# Shaping a minibinder for a HigA antidote protein

The target is a HigA-family addiction module antidote protein from Pseudidiomarina: MTKQFKPTIKRRIRHPGEIFKQQFIVRYNLKIQDAANKLHINRVQLSRFLNGHDAVTVTLARKLEVATNVSAEYWLNRQARFNLHEAQRQQHEVQAESLFG

The starting binder has 92 residues: SEEDEDEGSSGENKANLRFMLDMVEQMKESDDDDEKEDRFMLIMGVLRSKLKKTKNKKRREKIKELMMALWKAYSNDQYEEMKKLLEEFFSQ

The predicted pose of the binder on its target:
């Protein structure tokens, strides 16, 4: 059992759904249903995204670009960073060997 | 100016400027380097989307120049310079 050292400063990579929630939904006081309508996704799908339960797909990233003017690449790259950070935080090991010996 | 039609409406440009300036202010107020980077990447995301929608070569180069200048200012923690660059670009 690993004893955690209490950090003085917390660092975390936020899920793109949390970023969208804070910088658009909360920032502009948008209703969830109105945002879902403009994104052309149902409310349940949007809610799962906002709470970090669903990954950004290419389709969703493209819809987010239309709605927010923030490039689809931003949303996809943020998802990738979140996924890698989560794997490191959970100490998920991978098995692979160097191509170079 | 009517030349602004290449990248969308005047209202869209104004909303984009307001959003990006808000990100710069959030960067100034933050002590978390990861949060600063994310807000900077949001700004770059707006400009990359604008670049995709811009066909005029001269205007595309100006967007690229802005992005390079913003990256330099960000690297030197020059947040007031970032605001100046954004305001100057979107006032044209």
């Amino acid at each position: 059992m690993t004893k955690q050292f209490k950090p003085t400063i917390k660092r975390r990579i936020r899920h793109p759904g949390e970023i969208f929630k804070q910088q658009f939904i909360v920032r502009y006081n948008l209703k969830i249903q109105d945002a879902a309508n403009k994104l052309h996704i149902n409310r349940v799908q949007l809610s799962r995204f906002l709470n970090g339960h669903d990954a950004v797909t290419v389709t969703l990233a493209r819809k987010l670009e239309v709605a927010t003017n923030v490039s689809a690449e931003y949303w996809l790259n943020r998802q990738a960073r979140f996924n890698l950070h989560e794997a490191q935080r959970q100490q998920h090991e991978v098995q692979a060997e160097s191509l170079f010996g | 100016s009517e030349e602004d039609e290449d990248e969308g409406s005047s209202g869209e440009n104004k909303a984009n400027l307001r959003f990006m300036l808000d990100m710069v202010e959030q960067m100034k107020e933050s002590d978390d380097d990861d949060e600063k980077e994310d807000r900077f990447m949001l700004i770059m995301g707006v400009l990359r989307s604008k670049l995709k929608k811009t066909k005029n070569k001269k205007r595309r180069e100006k967007i690229k120049e802005l992005m390079m200048a913003l990256w330099k200012a960000y690297s030197n923690d020059q947040y007031e310079e970032m605001k100046k660059l954004l305001e100057e670009f979107f006032s044209q």

The target offers a hydrophobic patch (Ile19, Phe24, Val70, Tyr74), bordered by arginines (Arg14, Arg27, Arg78, Arg81) and a polar edge (Glu65, Asn69, Ser71). The binder covers it with helices 1 and 2.

All structures and binding changes here are computed, not measured. Each variant makes substitutions in the template, the best binder so far.

## Helix 2 and the arginine rim

Does Glu35Asp+Asp38Asn bind less well than the starting template? Yes, by prediction. The shorter Asp35 loses the salt bridge to target Arg14, while neutral Asn38 trades a salt bridge with target Arg78 for a hydrogen bond. Weaker charge pairing is a plausible cause.

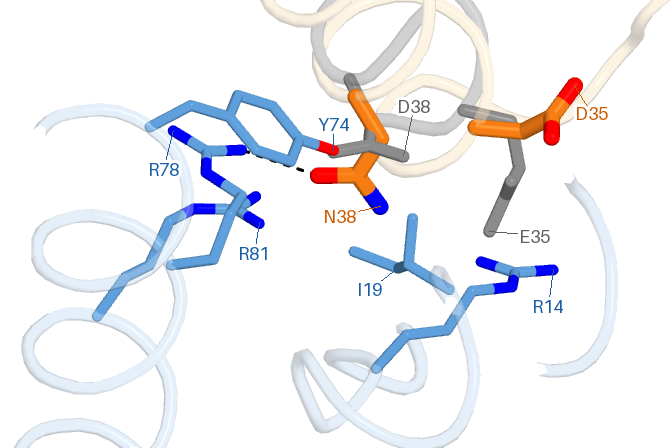
Asp38Asn and Glu35Asp (old side chains gray, new orange) near target Arg14, Tyr74 and Arg78 (blue). These views use one predicted model apiece and draw its polar contacts as dashes; the text goes by what most predictions agree on, which may be fewer bonds.

How does Glu35Gly+Asp38Glu+Gly45Met+Lys52Gln stack up against the template? Its predicted binding falls behind. Glu38 pairs with target Arg14 in place of residue 35, and Met45 keeps the backbone hydrogen bond to target Ser71, but Gln52 gives up the salt bridge to target Glu65.

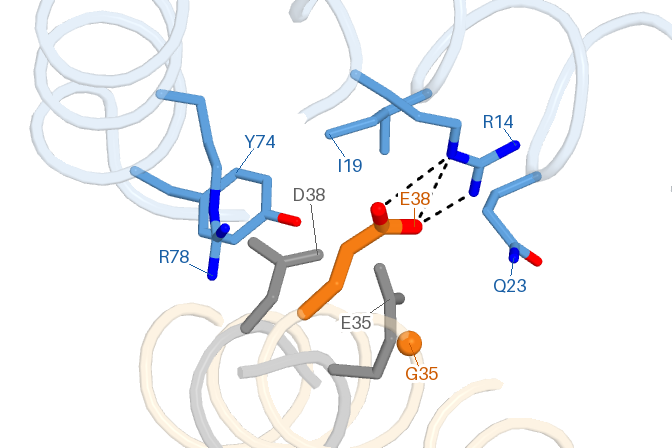
Asp38Glu and Glu35Gly near target Arg14, Tyr74 and Arg78.

Where should Asp22Asn+Asp33Gly+Glu37Pro+Asp38Asn rank? Far below the template, with no reliable complex predicted. The acids that paired with target Arg27, Arg81 and Arg78 disappear together, and proline may also distort helix 2.

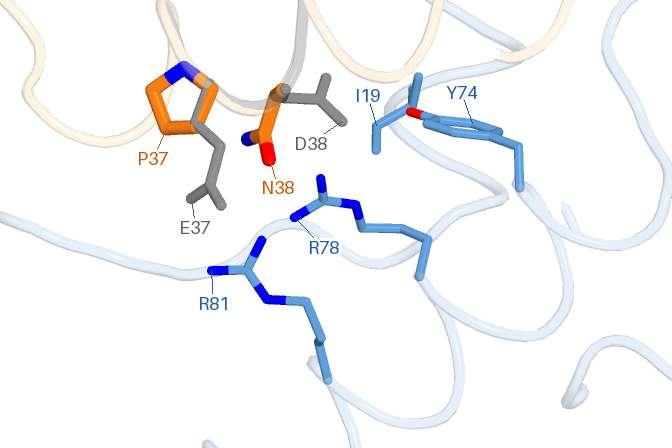
Asp38Asn and Glu37Pro, overlaid on the template's pose, near target Tyr74, Arg78 and Arg81.

Is Asp33Pro+Glu35Tyr a weaker binder than the template? Yes, it is predicted to be. Neither new residue holds a contact. Binder Asp38 takes over the salt bridge to target Arg14 but loses its hydrogen bond to target Tyr74.

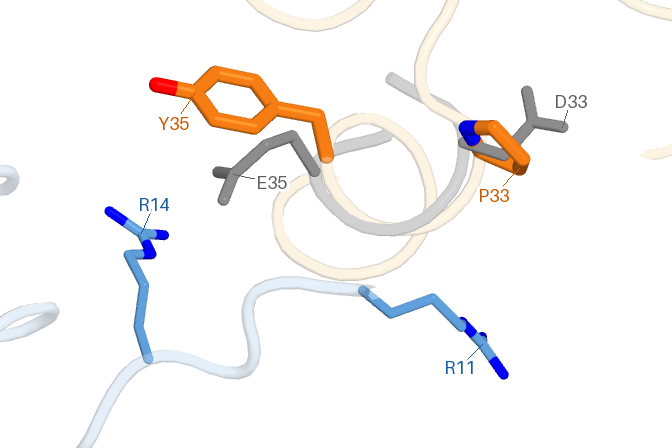
Glu35Tyr and Asp33Pro near target Arg11 and Arg14.

How does Glu35Lys+Arg48Gln+Trp71Lys+Lys83Ala compare? Predicted binding is roughly level, so the template stays. Gln48 hydrogen-bonds to target Ser71, and binder positions 71 and 83 lie off the interface. Lys35 puts a like charge beside target Arg14, perhaps offset by binder Asp38 pairing with that arginine.

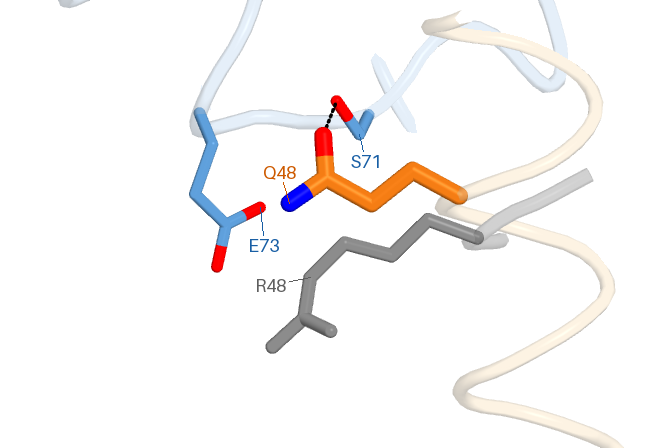
Arg48Gln near target Ser71 and Glu73.

Where does Arg39Leu+Met41Glu+Ser49Asn+Glu88Asp rank? Above the template in predicted binding, and all four substitutions carry forward. Glu41 lies against target Tyr74 as methionine did, but adds salt bridges to target Arg78 and Arg81. Asn49 exchanges serine's hydrogen bond to target Glu65 for one to the backbone of target Asn69. Leu39, like the arginine before it, only grazes target Gln23, and Asp88 makes no contact. Better charge matching is a likely contributor, though no substitution is tested alone.

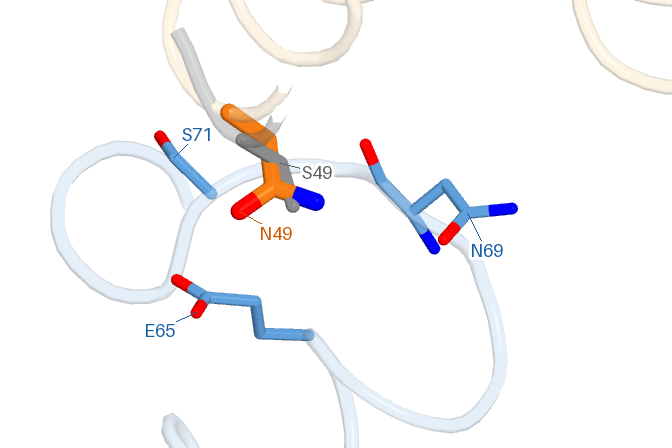
Ser49Asn near target Glu65, Asn69 and Ser71.

## The hydrophobic patch and helix 1

Does Glu37Gln+Val46Glu bind less well than this new template? Yes, far less well by prediction, with no dependable placement. Gln37 removes the charge that paired with target Arg11 and Arg81. Glu46 introduces an acid near target Val70, where burying it could be costly.

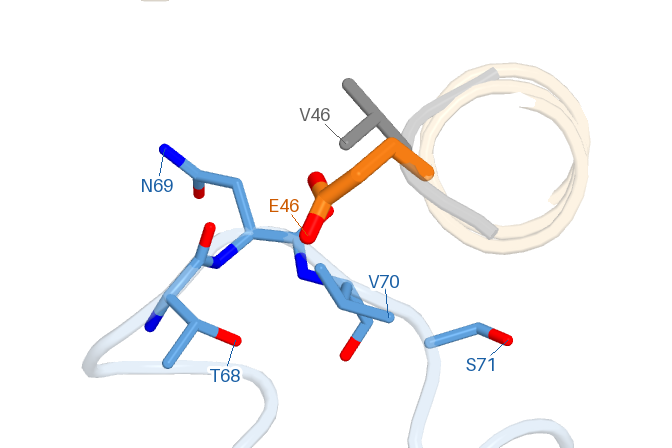
Val46Glu, overlaid on the template's pose, near target Asn69, Val70 and Ser71.

How does Glu12Leu+Leu39Ala fare against the template? It trails in modelled binding. Leu12 only brushes target Asn69, where glutamate rested against it, and Ala39 no longer reaches target Gln23. These small peripheral losses may add up.

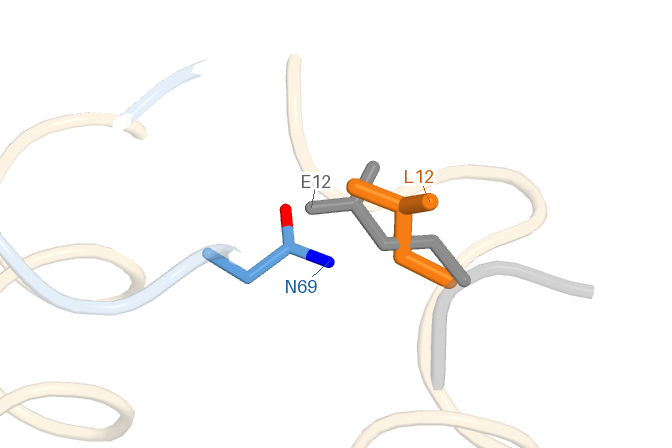
Glu12Leu near target Asn69.

Where does Leu39His+Leu42Tyr belong? Far below the template in predicted binding. His39 makes only glancing contacts. Tyr42 reaches target Phe24 but abandons leucine's contacts with target Ile19 and Gln23, and salt bridges to target Arg11 and Arg78 are lost. The larger ring may shift how helix 2 sits.

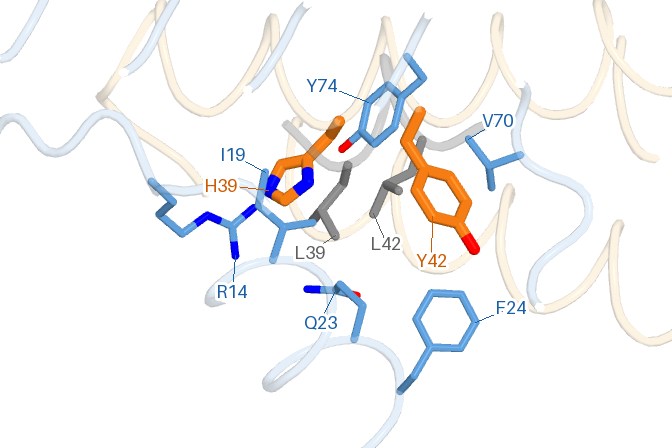
Leu42Tyr and Leu39His near target Ile19, Gln23, Phe24, Val70 and Tyr74.

Does Met23Arg+Phe40Tyr bind less well than the template? No, it is predicted to bind better, and it becomes the template. On helix 1, Arg23 keeps methionine's contact with target Gln23 and adds hydrogen bonds to target Gln23 and Tyr28, despite the like charge of target Arg27 nearby. Binder Lys53 also regains a hydrogen bond to target Asn69. Arginine's long, polar side chain seems to suit this spot, although Tyr40, which makes no lasting contact, could help indirectly.

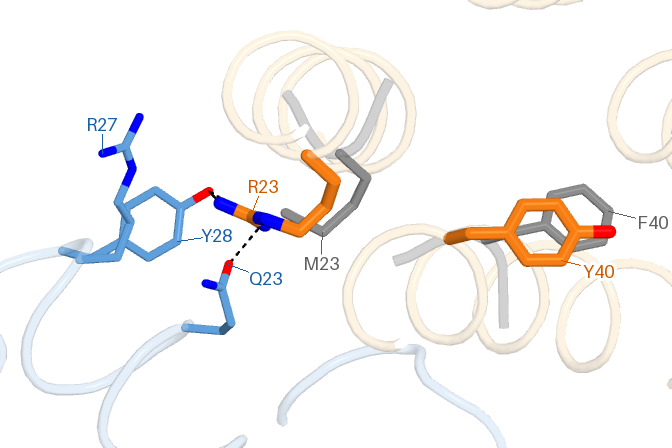
Met23Arg and Phe40Tyr near target Gln23, Arg27 and Tyr28.

How does Glu12Arg+Asp22Asn+Glu41Tyr+Tyr74Ile measure up to the updated template? Its predicted binding is far behind. Tyr41 still touches target Tyr74 but forfeits the salt bridges to target Arg78 and Arg81, and Asn22 loses the one to target Arg27. Binder Arg12 and Ile74 hardly engage. The missing acids are the likeliest explanation.

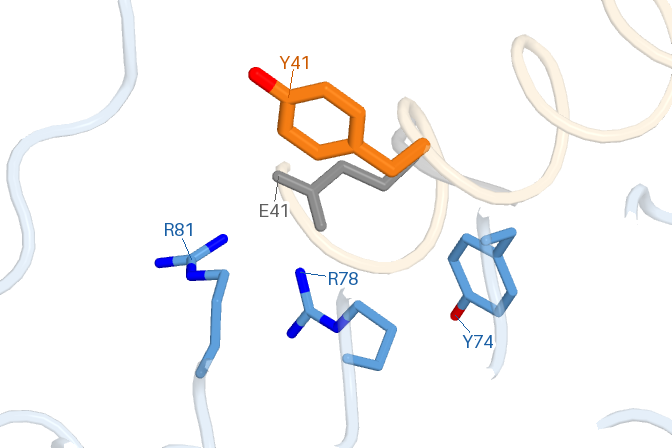
Glu41Tyr near target Tyr74, Arg78 and Arg81.

## The face of helix 2 and its surroundings

How should Asp38Trp+Gly45Phe+Asn49Arg+Lys52Tyr be ranked? Far below the template, with no convincing complex predicted. Aromatic rings replace the partners of target Arg14, Arg78, Glu65 and Glu73. Phe45 may also crowd the close backbone approach to target Ser71, although methionine there preserves it.

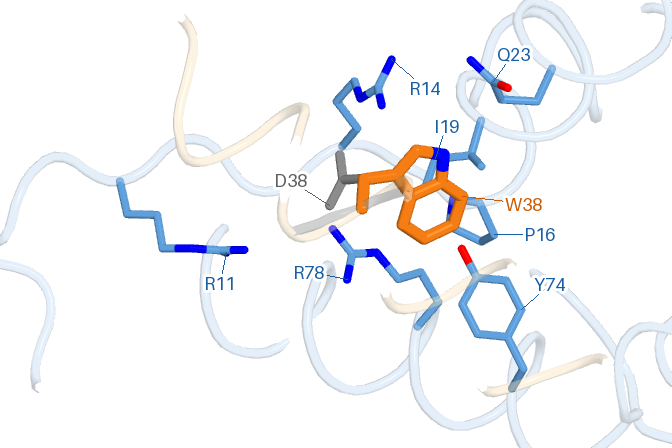
Asp38Trp, overlaid on the template's pose, near target Arg14, Ile19, Tyr74 and Arg78.

Does Glu3Leu+Lys62Gln weaken binding? No, the prediction is about the same, and the template stays. These positions, in a loop and helix 3, have no lasting target contact before or after.

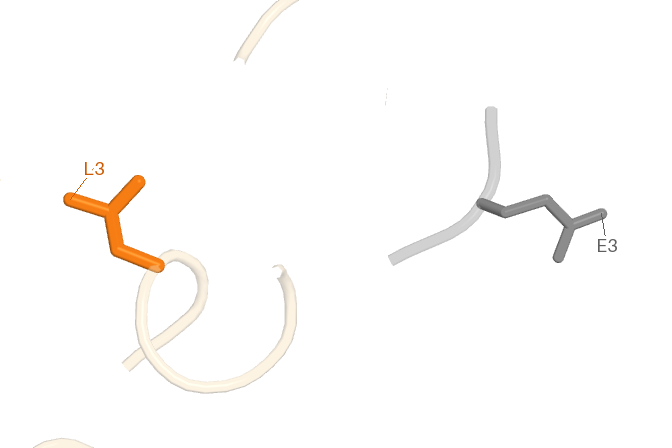
Glu3Leu, with the template overlaid on the variant's pose and no target residue close enough to draw.

How does Phe19Leu+Asp33Gln+Leu42Trp+Trp71Asp stack up? Far behind in predicted binding, with its position on the target uncertain. Leu19 shrinks a side chain that met target Phe24 and Tyr28, while Trp42 may overfill leucine's place on the hydrophobic patch. Binder positions 33 and 71 have no steady contacts to lose.

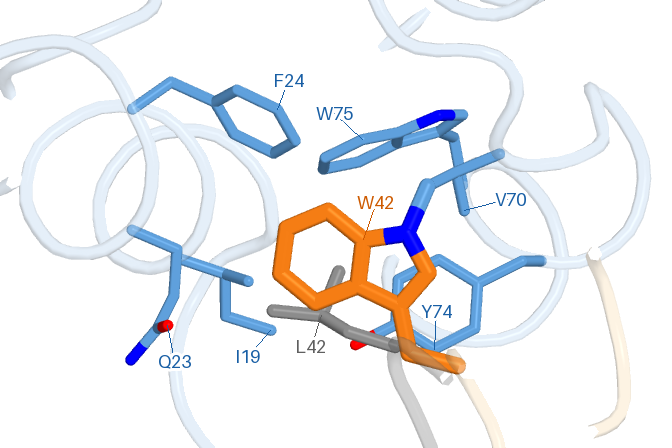
Leu42Trp near target Ile19, Phe24, Val70 and Tyr74.

Where does Leu39Gly+Asn49Leu+Tyr74Phe+Ser75Lys land? Far below the template in computed binding. Leu49 keeps asparagine's neighbors but cannot make its hydrogen bond to the backbone of target Asn69. Gly39 loses contact with target Gln23 and may loosen helix 2. The helix 3 substitutions stay clear of the target.

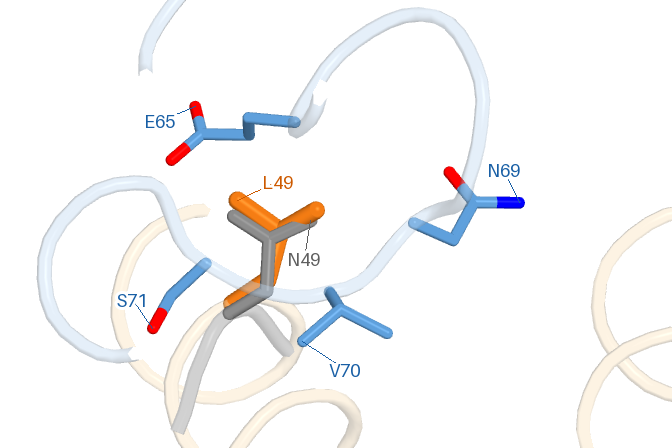
Asn49Leu near target Glu65, Asn69 and Ser71.

Does Glu12Tyr+Glu35Gly+Asn49Arg+Lys72Ile bind less well than the template? Yes, according to the prediction. Arg49 gains a salt bridge to target Glu65, yet binder Tyr12 and Lys53 both lose their hold on target Asn69. Gly35 and Ile72 change little directly. With gains and losses mixed, the contacts do not clearly explain the decline.

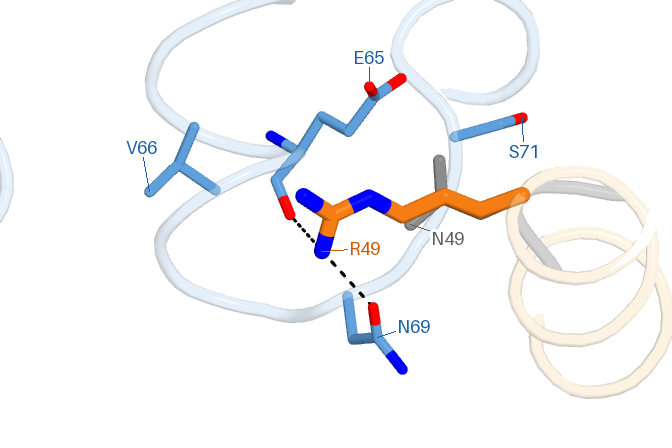
Asn49Arg near target Glu65, Asn69 and Ser71.

How does Asn16Tyr+Asp38Ala+Leu42Trp+Lys53His compare? It falls far behind, with no trustworthy bound arrangement predicted. It replaces side chains that hydrogen-bonded to target Asn69, removes the acid between target Arg14 and Arg78, and again puts tryptophan on the hydrophobic patch. Any of these could contribute.

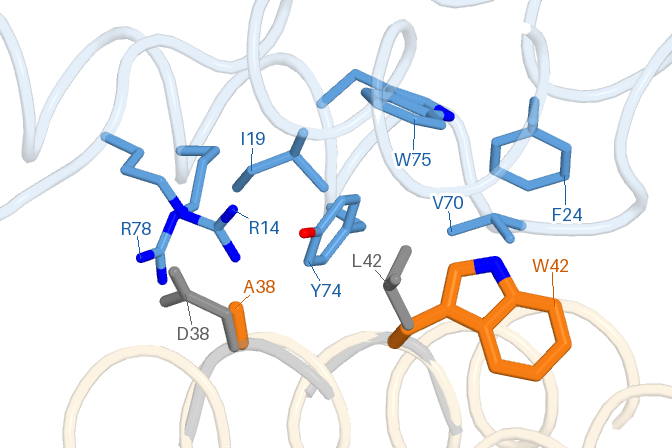
Leu42Trp and Asp38Ala, overlaid on the template's pose, near target Arg14, Ile19, Val70, Tyr74 and Arg78.

## The whole interface

The best design by predicted binding carries Met23Arg+Arg39Leu+Phe40Tyr+Met41Glu+Ser49Asn+Glu88Asp: SEEDEDEGSSGENKANLRFMLDRVEQMKESDDDDEKEDLYELIMGVLRNKLKKTKNKKRREKIKELMMALWKAYSNDQYEEMKKLLEDFFSQ

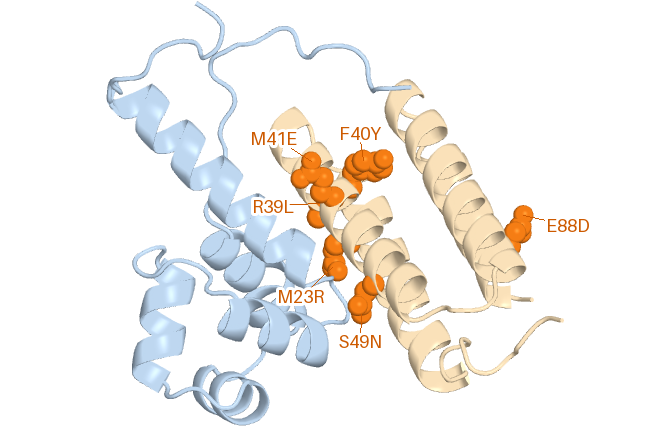
The final complex, with the target pale blue, the binder pale orange and side chains changed from the start as orange spheres.

What does this target want from a binder? At the center, the predictions favor hydrophobic side chains that fit: binder Leu42 against target Ile19, Val70 and Tyr74, and binder Phe19 against target Phe24 and Tyr28. Around them, they favor acids at binder positions 22, 37, 38 and 41 to meet the target's arginines, while the acid at 35 appears more dispensable.

Along the edges, the favored design supplies polar partners. Binder Arg23 hydrogen-bonds to target Gln23 and Tyr28, and binder Asn16, Asn49 and Lys53 to target Asn69. Binder Gly45 meets target Ser71 backbone to backbone, and binder Lys52 pairs with target Glu65 and Glu73.

Because the substitutions come in groups, each position's role remains an inference. Still, the predictions argue against stripping the paired acids, placing a large aromatic at binder position 42, or giving up the hydrogen bonds around target Asn69.